Fitting an antibody Fv to a DUF4926 domain

The DUF4926 domain-containing protein from Bacillota poses a problem of mixed chemistry. Its binding site runs across strands and loops where leucines lie among aspartates and glutamates, so an antibody has to cover greasy side chains while accommodating the charged groups beside them.

Target sequence: MLKEYDVVRAKSDLNPLIPRGTKGAVMLILHENPNKYEVEFVDENGETLELLTVGDDDLELVEN

Starting Fv: VH: EVQLVESGGGLVQPGGSLRLSCAASGFTLSLYYIHWVRQAPGKGLEWVASIQPKLGKTYYADSVKGRFTISADTSKNTAYLQMNSLRAEDTAVYYCARLTLSSSSFAQSYWGQGTLVTVSS VL: DIQMTQSPSSLSASVGDRVTITCRASQSIYRWLAWYQQKPGKAPKLLIYSADNLQSGVPSRFSGSRSGTDFTLTISSLQPEDFATYYCQQYNNLDRLTFGQGTKVEIK

Predicted structure:
């Protein structure tokens, strides 16, 4: 289960603004079982692209 | 728990003005694209305008540019559509919607119940 | 502008029939197309997103497909609750959404 402020990336193209590999941060945990998150996706400068509601299957935790 | 409630519709004469409201609950409106979509009696859906308040982005259909203004008040969690220089062809039910479409299994489409605007002499 | 040409504009069918509705985009929209169902007096309801992904809670008799710029909504066995108007909607261009003209499905 991801935690608030975990850094993630999109596992696949989520929509026209959020291609696979786009980084984001978990802003809220909306639900457990199934896990449901609000994620703020950002560009390479850290500027917000879009907030999306996504699940575990949509995300990959970014390793340090 | 996510709700959108439109209000402010009514009867107005051509050339008149009207302001529609879209009160949101269950989410922070300023973080999402909010859309106005209208439907004339017996006709299809027509996108009108969109706003993303946090990003400061607004978009308008060609048919309403220069006459309609979309805005939001974050303190009231409410979006607005100011409609000026109204014409008979603006007669429609106006919906506000949060259309957070994605390939995720949690893709979301939330619509209000609609508010009727009638532009007639 | 991306224009969405939907066909047919209306059709009549019997319970149990296979129903197919098509939507053609005027330019490439990749898979960024949604299908909605709307019943009289109600707001639209999302059925299909990303061209072929079924929304949670929507019966499995509904399906979507894509071939280039041609998109299809199929109801494999029409039920009485399926008579409604159906719309496609592109979201490839998020600064200008467009809907198809709609297809009214009536039960014979």
């Amino acid at each position: 289960m991801l935690k608030e402020y975990d850094v993630v990336r999109a596992k696949s193209d989520l929509n026209p603004l959020i291609p696979r590999g786009t980084k984001g941060a978990v802003m809220l945990i909306l639900h457990e079982n199934p896990n449901k998150y609000e994620v703020e996706f950002v560009d390479e400068n850290g500027e917000t692209l879009e907030l999306l509601t996504v699940g575990d299957d949509d995300l990959e935790l970014v390793e340090n | 728990e996510v709700q959108l409630v439109e209000s402010g519709g009514g009867l107005v004469q051509p050339g008149g003005s009207l302001r529609l409201s879209c009160a949101a609950s269950g989410f922070t409106l300023s973080l999402y694209y909010i859309h106005w979509v209208r439907q004339a009696p017996g006709k299809g859906l027509e996108w009108v305008a969109s706003i993303q308040p946090k990003l400061g982005k607004t978009y308008y259909a060609d048919s309403v540019k220069g006459r309609f203004t979309i805005s939001a008040d974050t303190s009231k969690n409410t979006a607005y559509l100011q409609m000026n220089s109204l014409r008979a062809e603006d007669t429609a039910v106006y919906y506000c919607a949060r259309l957070t479409l994605s390939s995720s299994s949690f893709a979301q489409s939330y619509w209000g119940q609609g508010t009727l605007v009638t532009v007639s002499s | 502008d991306i224009q969405m040409t939907q066909s047919p504009s209306s059709l009549s069918a019997s319970v149990g029939d296979r129903v197919t509705i098509t939507c053609r985009a005027s330019q490439s929209i990749y898979r960024w197309l949604a299908w909605y169902q709307q019943k009289p007096g109600k707001a639209p309801k999302l059925l299909i997103y990303s061209a072929d992904n079924l929304q949670s809670g929507v019966p499995s008799r509904f399906s979507g497909s894509r071939s280039g710029t041609d998109f299809t909504l199929t109801i494999s066995s029409l039920q009485p609750e399926d008579f409604a108007t159906y719309y496609c909607q592109q979201y490839n261009n998020l600064d200008r959404l467009t809907f198809g003209q709609g297809t009214k499905v009536e039960i014979k």

Residues are numbered sequentially along each chain, without an antibody numbering scheme. All structures and outcomes here were computed, with a prediction rather than an assay behind every verdict.

At the start, heavy-chain CDR-H1 and CDR-H2 faced the target around Glu38, Thr48 and Leu51, while CDR-H3 reached from target Leu14 across to Asp58. Light-chain Trp32 lay along the target loop from Asp13 to Pro16. Each trial was compared with the best design so far, the parent sequence.

Under heavy-chain Leu55→Phe/light-chain Tyr91→Lys, the predicted affinity moved sharply downward. The leucine had rested against target Thr48 and the tyrosine against target Pro16. The variant could not be placed reliably on the target, so its contacts offered no explanation, and either edit could have been responsible.

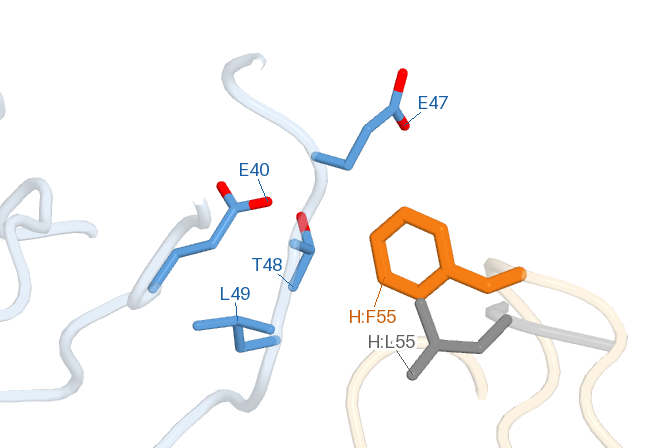
Heavy-chain Leu55→Phe near target Thr48 and Leu49, with the old side chain gray, the new one orange and target residues blue. Throughout, dashed lines are the polar contacts of just the one model drawn; the text goes by what most predictions agree on, which may be fewer bonds.

Predicted engagement of the target by the heavy-chain Leu55→Lys variant persisted essentially unchanged. The lysine traded the leucine's contact with target Thr48 for a hydrogen bond to that residue's backbone. This CDR-H2 position evidently tolerated a positive charge, but the parent sequence stayed as it was.

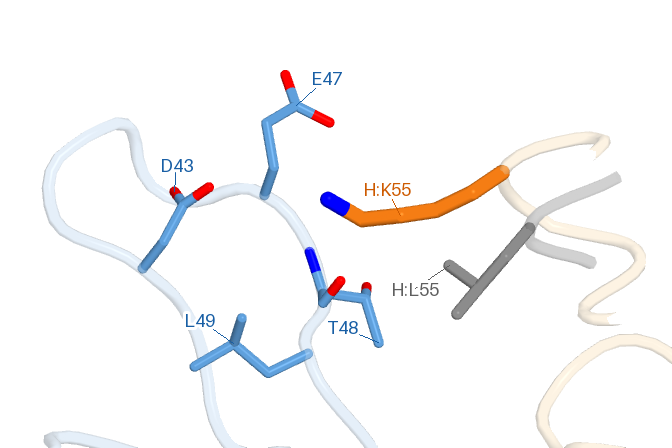
Heavy-chain Leu55→Lys with target Asp43, Glu47, Thr48 and Leu49.

With heavy-chain Leu31→Phe, predicted binding came out about equal to that of the parent sequence. Both side chains leaned on target Leu51 from CDR-H1, and the larger ring found no new partner. The edit was not kept.

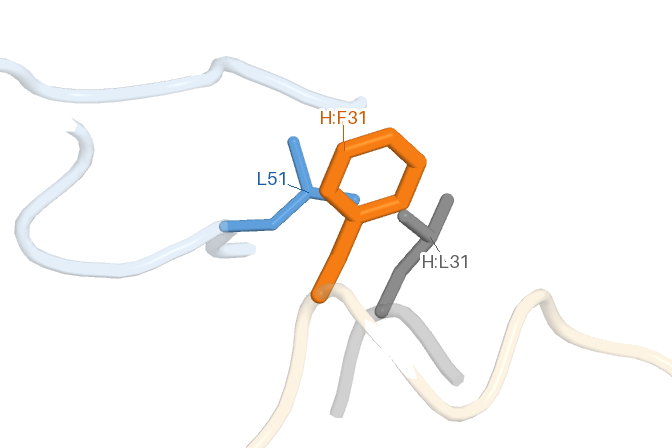
Heavy-chain Leu31→Phe beside target Leu51.

Heavy-chain Ser104→Asp/light-chain Asn92→Ile made modelled binding weaker. The serine, in CDR-H3, had sat against target Val54 and hydrogen-bonded to target Asp58, while the asparagine only grazed target Pro16. Replacing a hydroxyl with a carboxylate next to an aspartate plausibly caused repulsion, but the variant's placement was too uncertain to show this, and the isoleucine may have contributed.

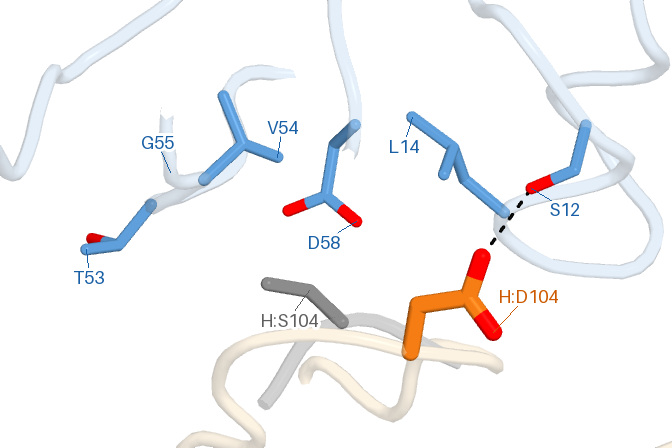
Heavy-chain Ser104→Asp with target Leu14, Val54 and Asp58.

Under heavy-chain Tyr33→Arg, the predicted affinity moved upward. The tyrosine had scarcely reached target Glu50, whereas the arginine formed a salt bridge with it. That charge pair apparently outweighed the loss of heavy-chain Leu101's backbone hydrogen bond to target Asn15 and of light-chain Tyr91's contact with target Pro16. This variant became the parent sequence.

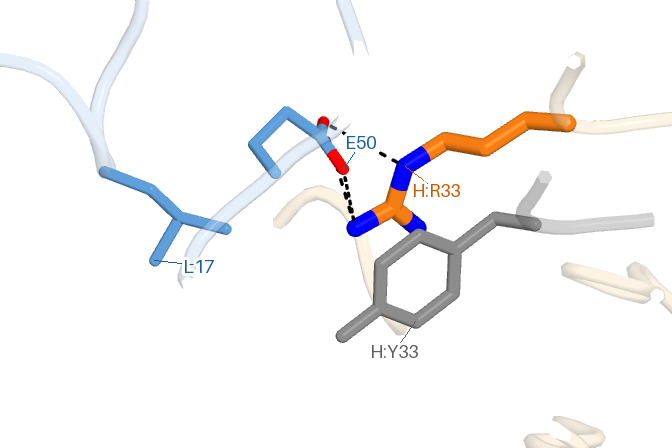
Heavy-chain Tyr33→Arg with target Leu17 and Glu50.

Modelled engagement by the heavy-chain Phe106→Tyr/Ala107→Asp variant intensified. The phenylalanine had lain over target Lys36 and the stretch from Thr53 to Gly55. The tyrosine kept most of that footing, reached target Pro34 and added a hydrogen bond to target Asp57, as its hydroxyl allows. The ring left target Thr53, which was now met by the new aspartate, where alanine had made no lasting contact. Heavy-chain Ser103 also gained a hydrogen bond to the backbone of target Leu14. Both edits were carried forward, their separate shares unresolved.

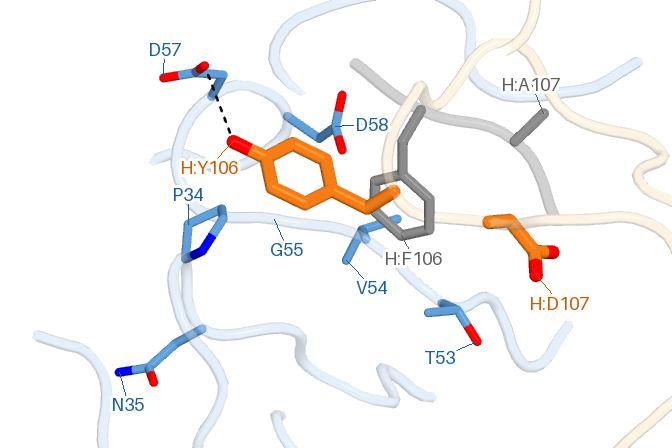
Heavy-chain Phe106→Tyr/Ala107→Asp with target Pro34, Thr53, Val54, Gly55 and Asp57.

With heavy-chain Leu31→Gly/Ser104→Phe, predicted binding came out weaker than for the parent sequence. Glycine all but let go of target Leu51. The phenylalanine spread over target Leu14, Leu52, Thr53 and Val54, but could not supply the serine's hydrogen bond to target Asp58. Nearby, heavy-chain Tyr106 lost its bond to target Asp57 and heavy-chain Asp107 left target Thr53. The ring may have crowded its own loop, although the glycine could also have borne the cost.

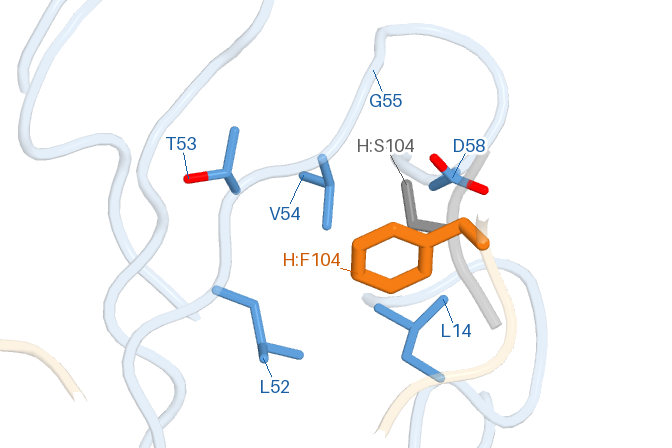
Heavy-chain Ser104→Phe with target Leu14, Leu52, Thr53, Val54 and Asp58.

Heavy-chain Leu31→Asp made predicted binding stronger. The aspartate retained the contact with target Leu51 and also pressed against target Glu38, while heavy-chain Arg33 settled more closely onto target Glu50. Neighbouring carboxylates should repel, so the contacts did not fully explain the gain; perhaps a compact polar residue suited this spot better than leucine. The edit joined the parent sequence.

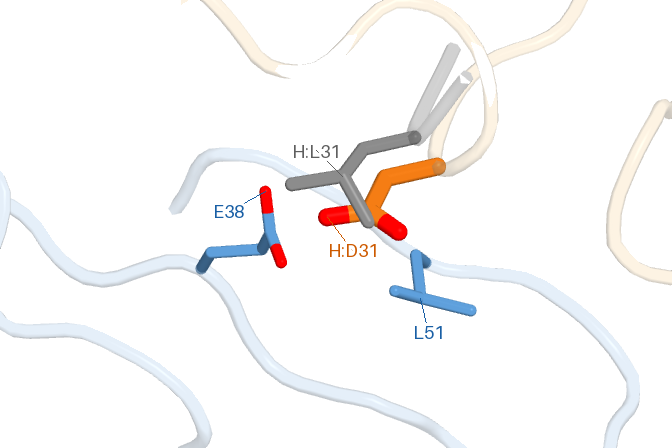
Heavy-chain Leu31→Asp with target Glu38 and Leu51.

Under light-chain Tyr30→Asn, the predicted affinity did not move appreciably. Neither residue held a persistent contact from this CDR-L1 position, and a looser fit of heavy-chain Arg33 against target Glu50 carried no evident penalty. The tyrosine stayed.

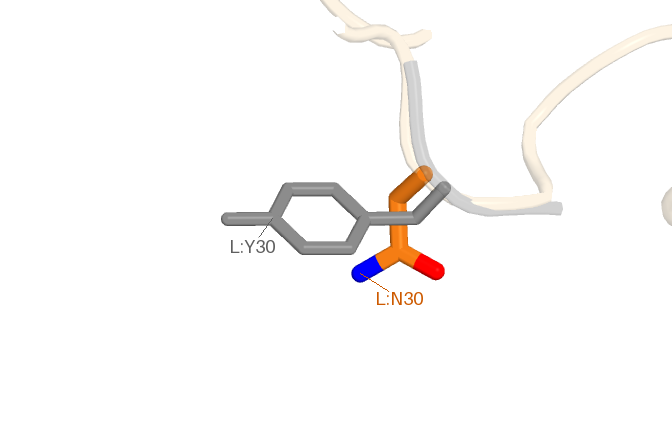
Light-chain Tyr30→Asn, with no target residue near enough to be drawn.

Computed engagement by the heavy-chain Leu55→Lys/Thr100→His variant intensified. The lysine lay against target Thr48 as the leucine had, and position 100 had no stable contact before or after. Heavy-chain Gln52 gained a hydrogen bond to the backbone of target Leu49, while heavy-chain Arg33 and Tyr106 eased away from target Glu50 and Asp58, respectively. Lysine alone had been neutral, but in an earlier parent sequence, so the gain could have come from the histidine shaping CDR-H3, from the lysine in its new setting, or from both. The pair was carried forward.

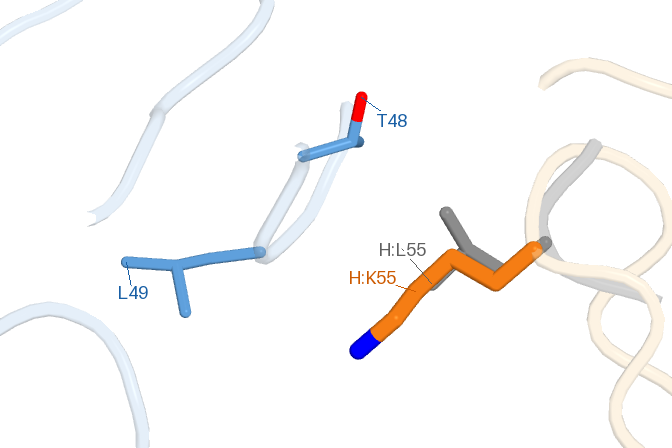
Heavy-chain Leu55→Lys with target Thr48 and Leu49.

With heavy-chain Asp31→Thr/light-chain Arg96→Ala, predicted binding came out level with the parent sequence. Threonine kept target Leu51 and gave up both the contact and the like-charge encounter with target Glu38, while heavy-chain Tyr32 picked up target Leu52. Light-chain position 96 had no regular partner in either form. Neither edit was kept, but the result suggested that position 31 did not need its charge.

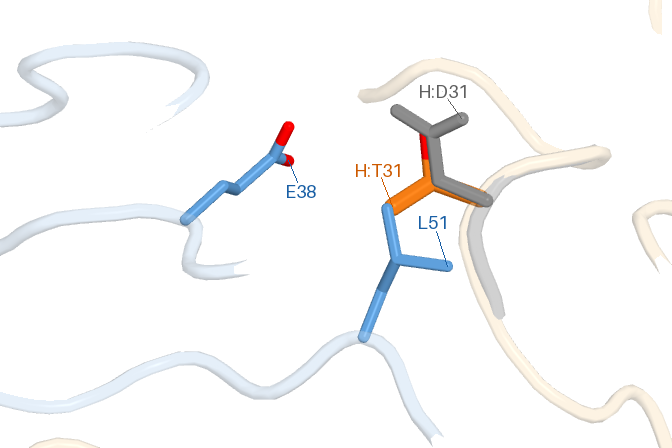
Heavy-chain Asp31→Thr with target Glu38 and Leu51.

Heavy-chain Asp107→Ser made modelled binding weaker. The aspartate had fitted against target Thr53, which the shorter serine only brushed. This single edit showed that the aspartate contributed in the model, probably through its reach, although a role for its charge could not be excluded.

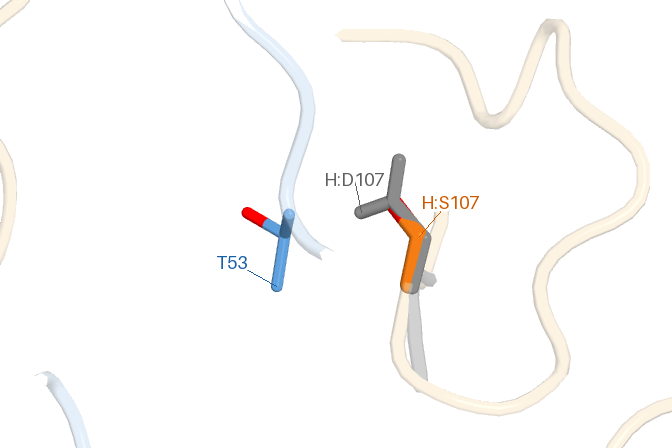
Heavy-chain Asp107→Ser beside target Thr53.

Under heavy-chain Asp31→Ser/light-chain Asn92→Ser, the predicted affinity held about steady. The heavy-chain serine hydrogen-bonded to target Glu38 but lost target Leu51, and heavy-chain Tyr32 again gained target Leu52. Light-chain position 92 remained at the fringe of target Pro16. Relief from repulsion may have been offset by lost packing, and the parent sequence was retained.

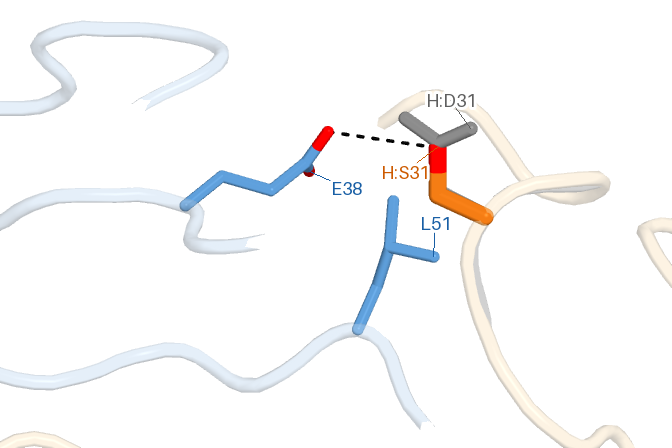
Heavy-chain Asp31→Ser with target Glu38 and Leu51.

Predicted engagement by the heavy-chain Tyr32→His/Ser104→Asp variant waned markedly. The tyrosine had hydrogen-bonded to target Glu38 and Thr53, whereas the shorter histidine only skimmed target Glu38 and Leu51. The aspartate put a negative charge beside target Asp58 in place of a hydrogen bond. Heavy-chain Asp31, Lys54 and Lys55 also lost contacts, though light-chain Tyr91 regained target Pro16. Both edits removed favorable chemistry, so the damage could not be assigned to one.

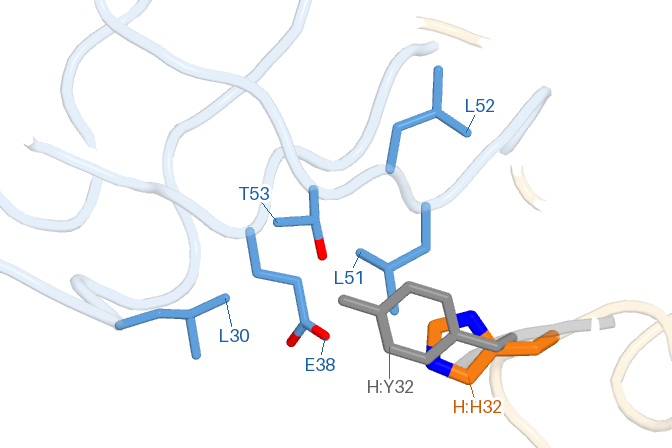
Heavy-chain Tyr32→His with target Glu38, Leu51 and Thr53.

With heavy-chain Lys55→Glu, predicted binding came out far weaker than for the parent sequence. The glutamate lost hold of target Thr48, heavy-chain Gln52 lost its bond to target Leu49, and heavy-chain Asp31 and Tyr32 drew back from target Glu38. Since leucine and lysine had both been accommodated here, the likely trouble was a negative charge facing an acidic stretch of the target.

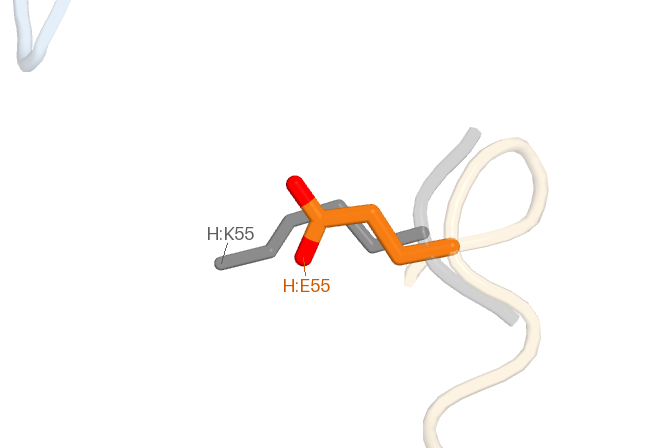
Heavy-chain Lys55→Glu, with the old binder laid onto the new pose and no target residue near enough to be drawn.

Light-chain Arg31→Lys made predicted binding no different. Both side chains were positive and only glanced off target Asp13, so little changed chemically. The arginine stayed.

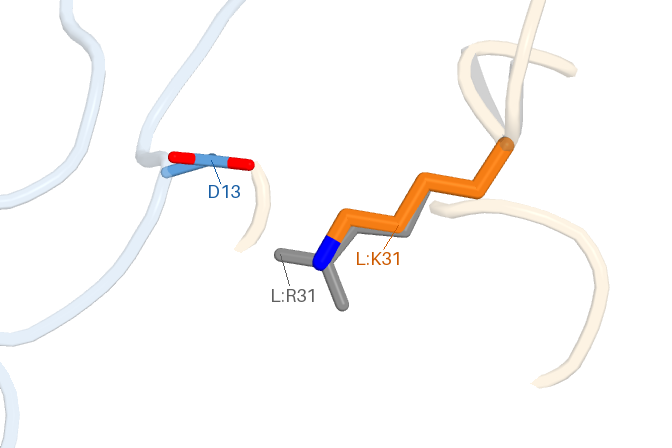
Light-chain Arg31→Lys near target Asp13.

The best design overall carried heavy-chain Leu31→Asp/Tyr33→Arg/Leu55→Lys/Thr100→His/Phe106→Tyr/Ala107→Asp, with the light chain unaltered. It was predicted to bind far better than the starting Fv, and its interface was modelled with confidence.

Final Fv: VH: EVQLVESGGGLVQPGGSLRLSCAASGFTLSDYRIHWVRQAPGKGLEWVASIQPKKGKTYYADSVKGRFTISADTSKNTAYLQMNSLRAEDTAVYYCARLHLSSSSYDQSYWGQGTLVTVSS VL: DIQMTQSPSSLSASVGDRVTITCRASQSIYRWLAWYQQKPGKAPKLLIYSADNLQSGVPSRFSGSRSGTDFTLTISSLQPEDFATYYCQQYNNLDRLTFGQGTKVEIK

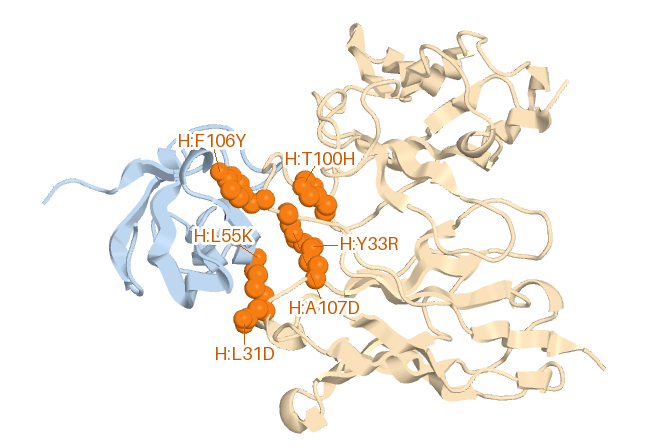
The whole final complex, with the target pale blue, the binder pale orange and side chains that differ from the start as orange spheres.

The predictions favor a binder that answers this target's carboxylates with positive charges and hydroxyls. On the heavy chain, that means arginine at 33 for target Glu50, tyrosine at 32 for target Glu38 and Thr53, serine at 104 for target Asp58, and tyrosine at 106 to cover target Val54 and Gly55 while reaching Asp57. The support for positions 32, 104 and 106 comes from contacts and paired edits only. Heavy-chain 107 prefers aspartate to serine against target Thr53, heavy-chain 31 accepts several small polar residues, and Lys55 is favored together with His100. Heavy-chain Ser103 and light-chain Trp32 and Leu94, never varied, hold the target loop from Asp13 to Leu17, while the peripheral light-chain edits offered no gain.

The clearest thing to avoid is glutamate at heavy-chain 55. Aspartate or a bulky ring at heavy-chain 104 is also suspect, as is shortening heavy-chain Tyr32. Yet aspartates were favored at heavy-chain 31 and 107, so even against this acidic surface, charge has to be judged position by position.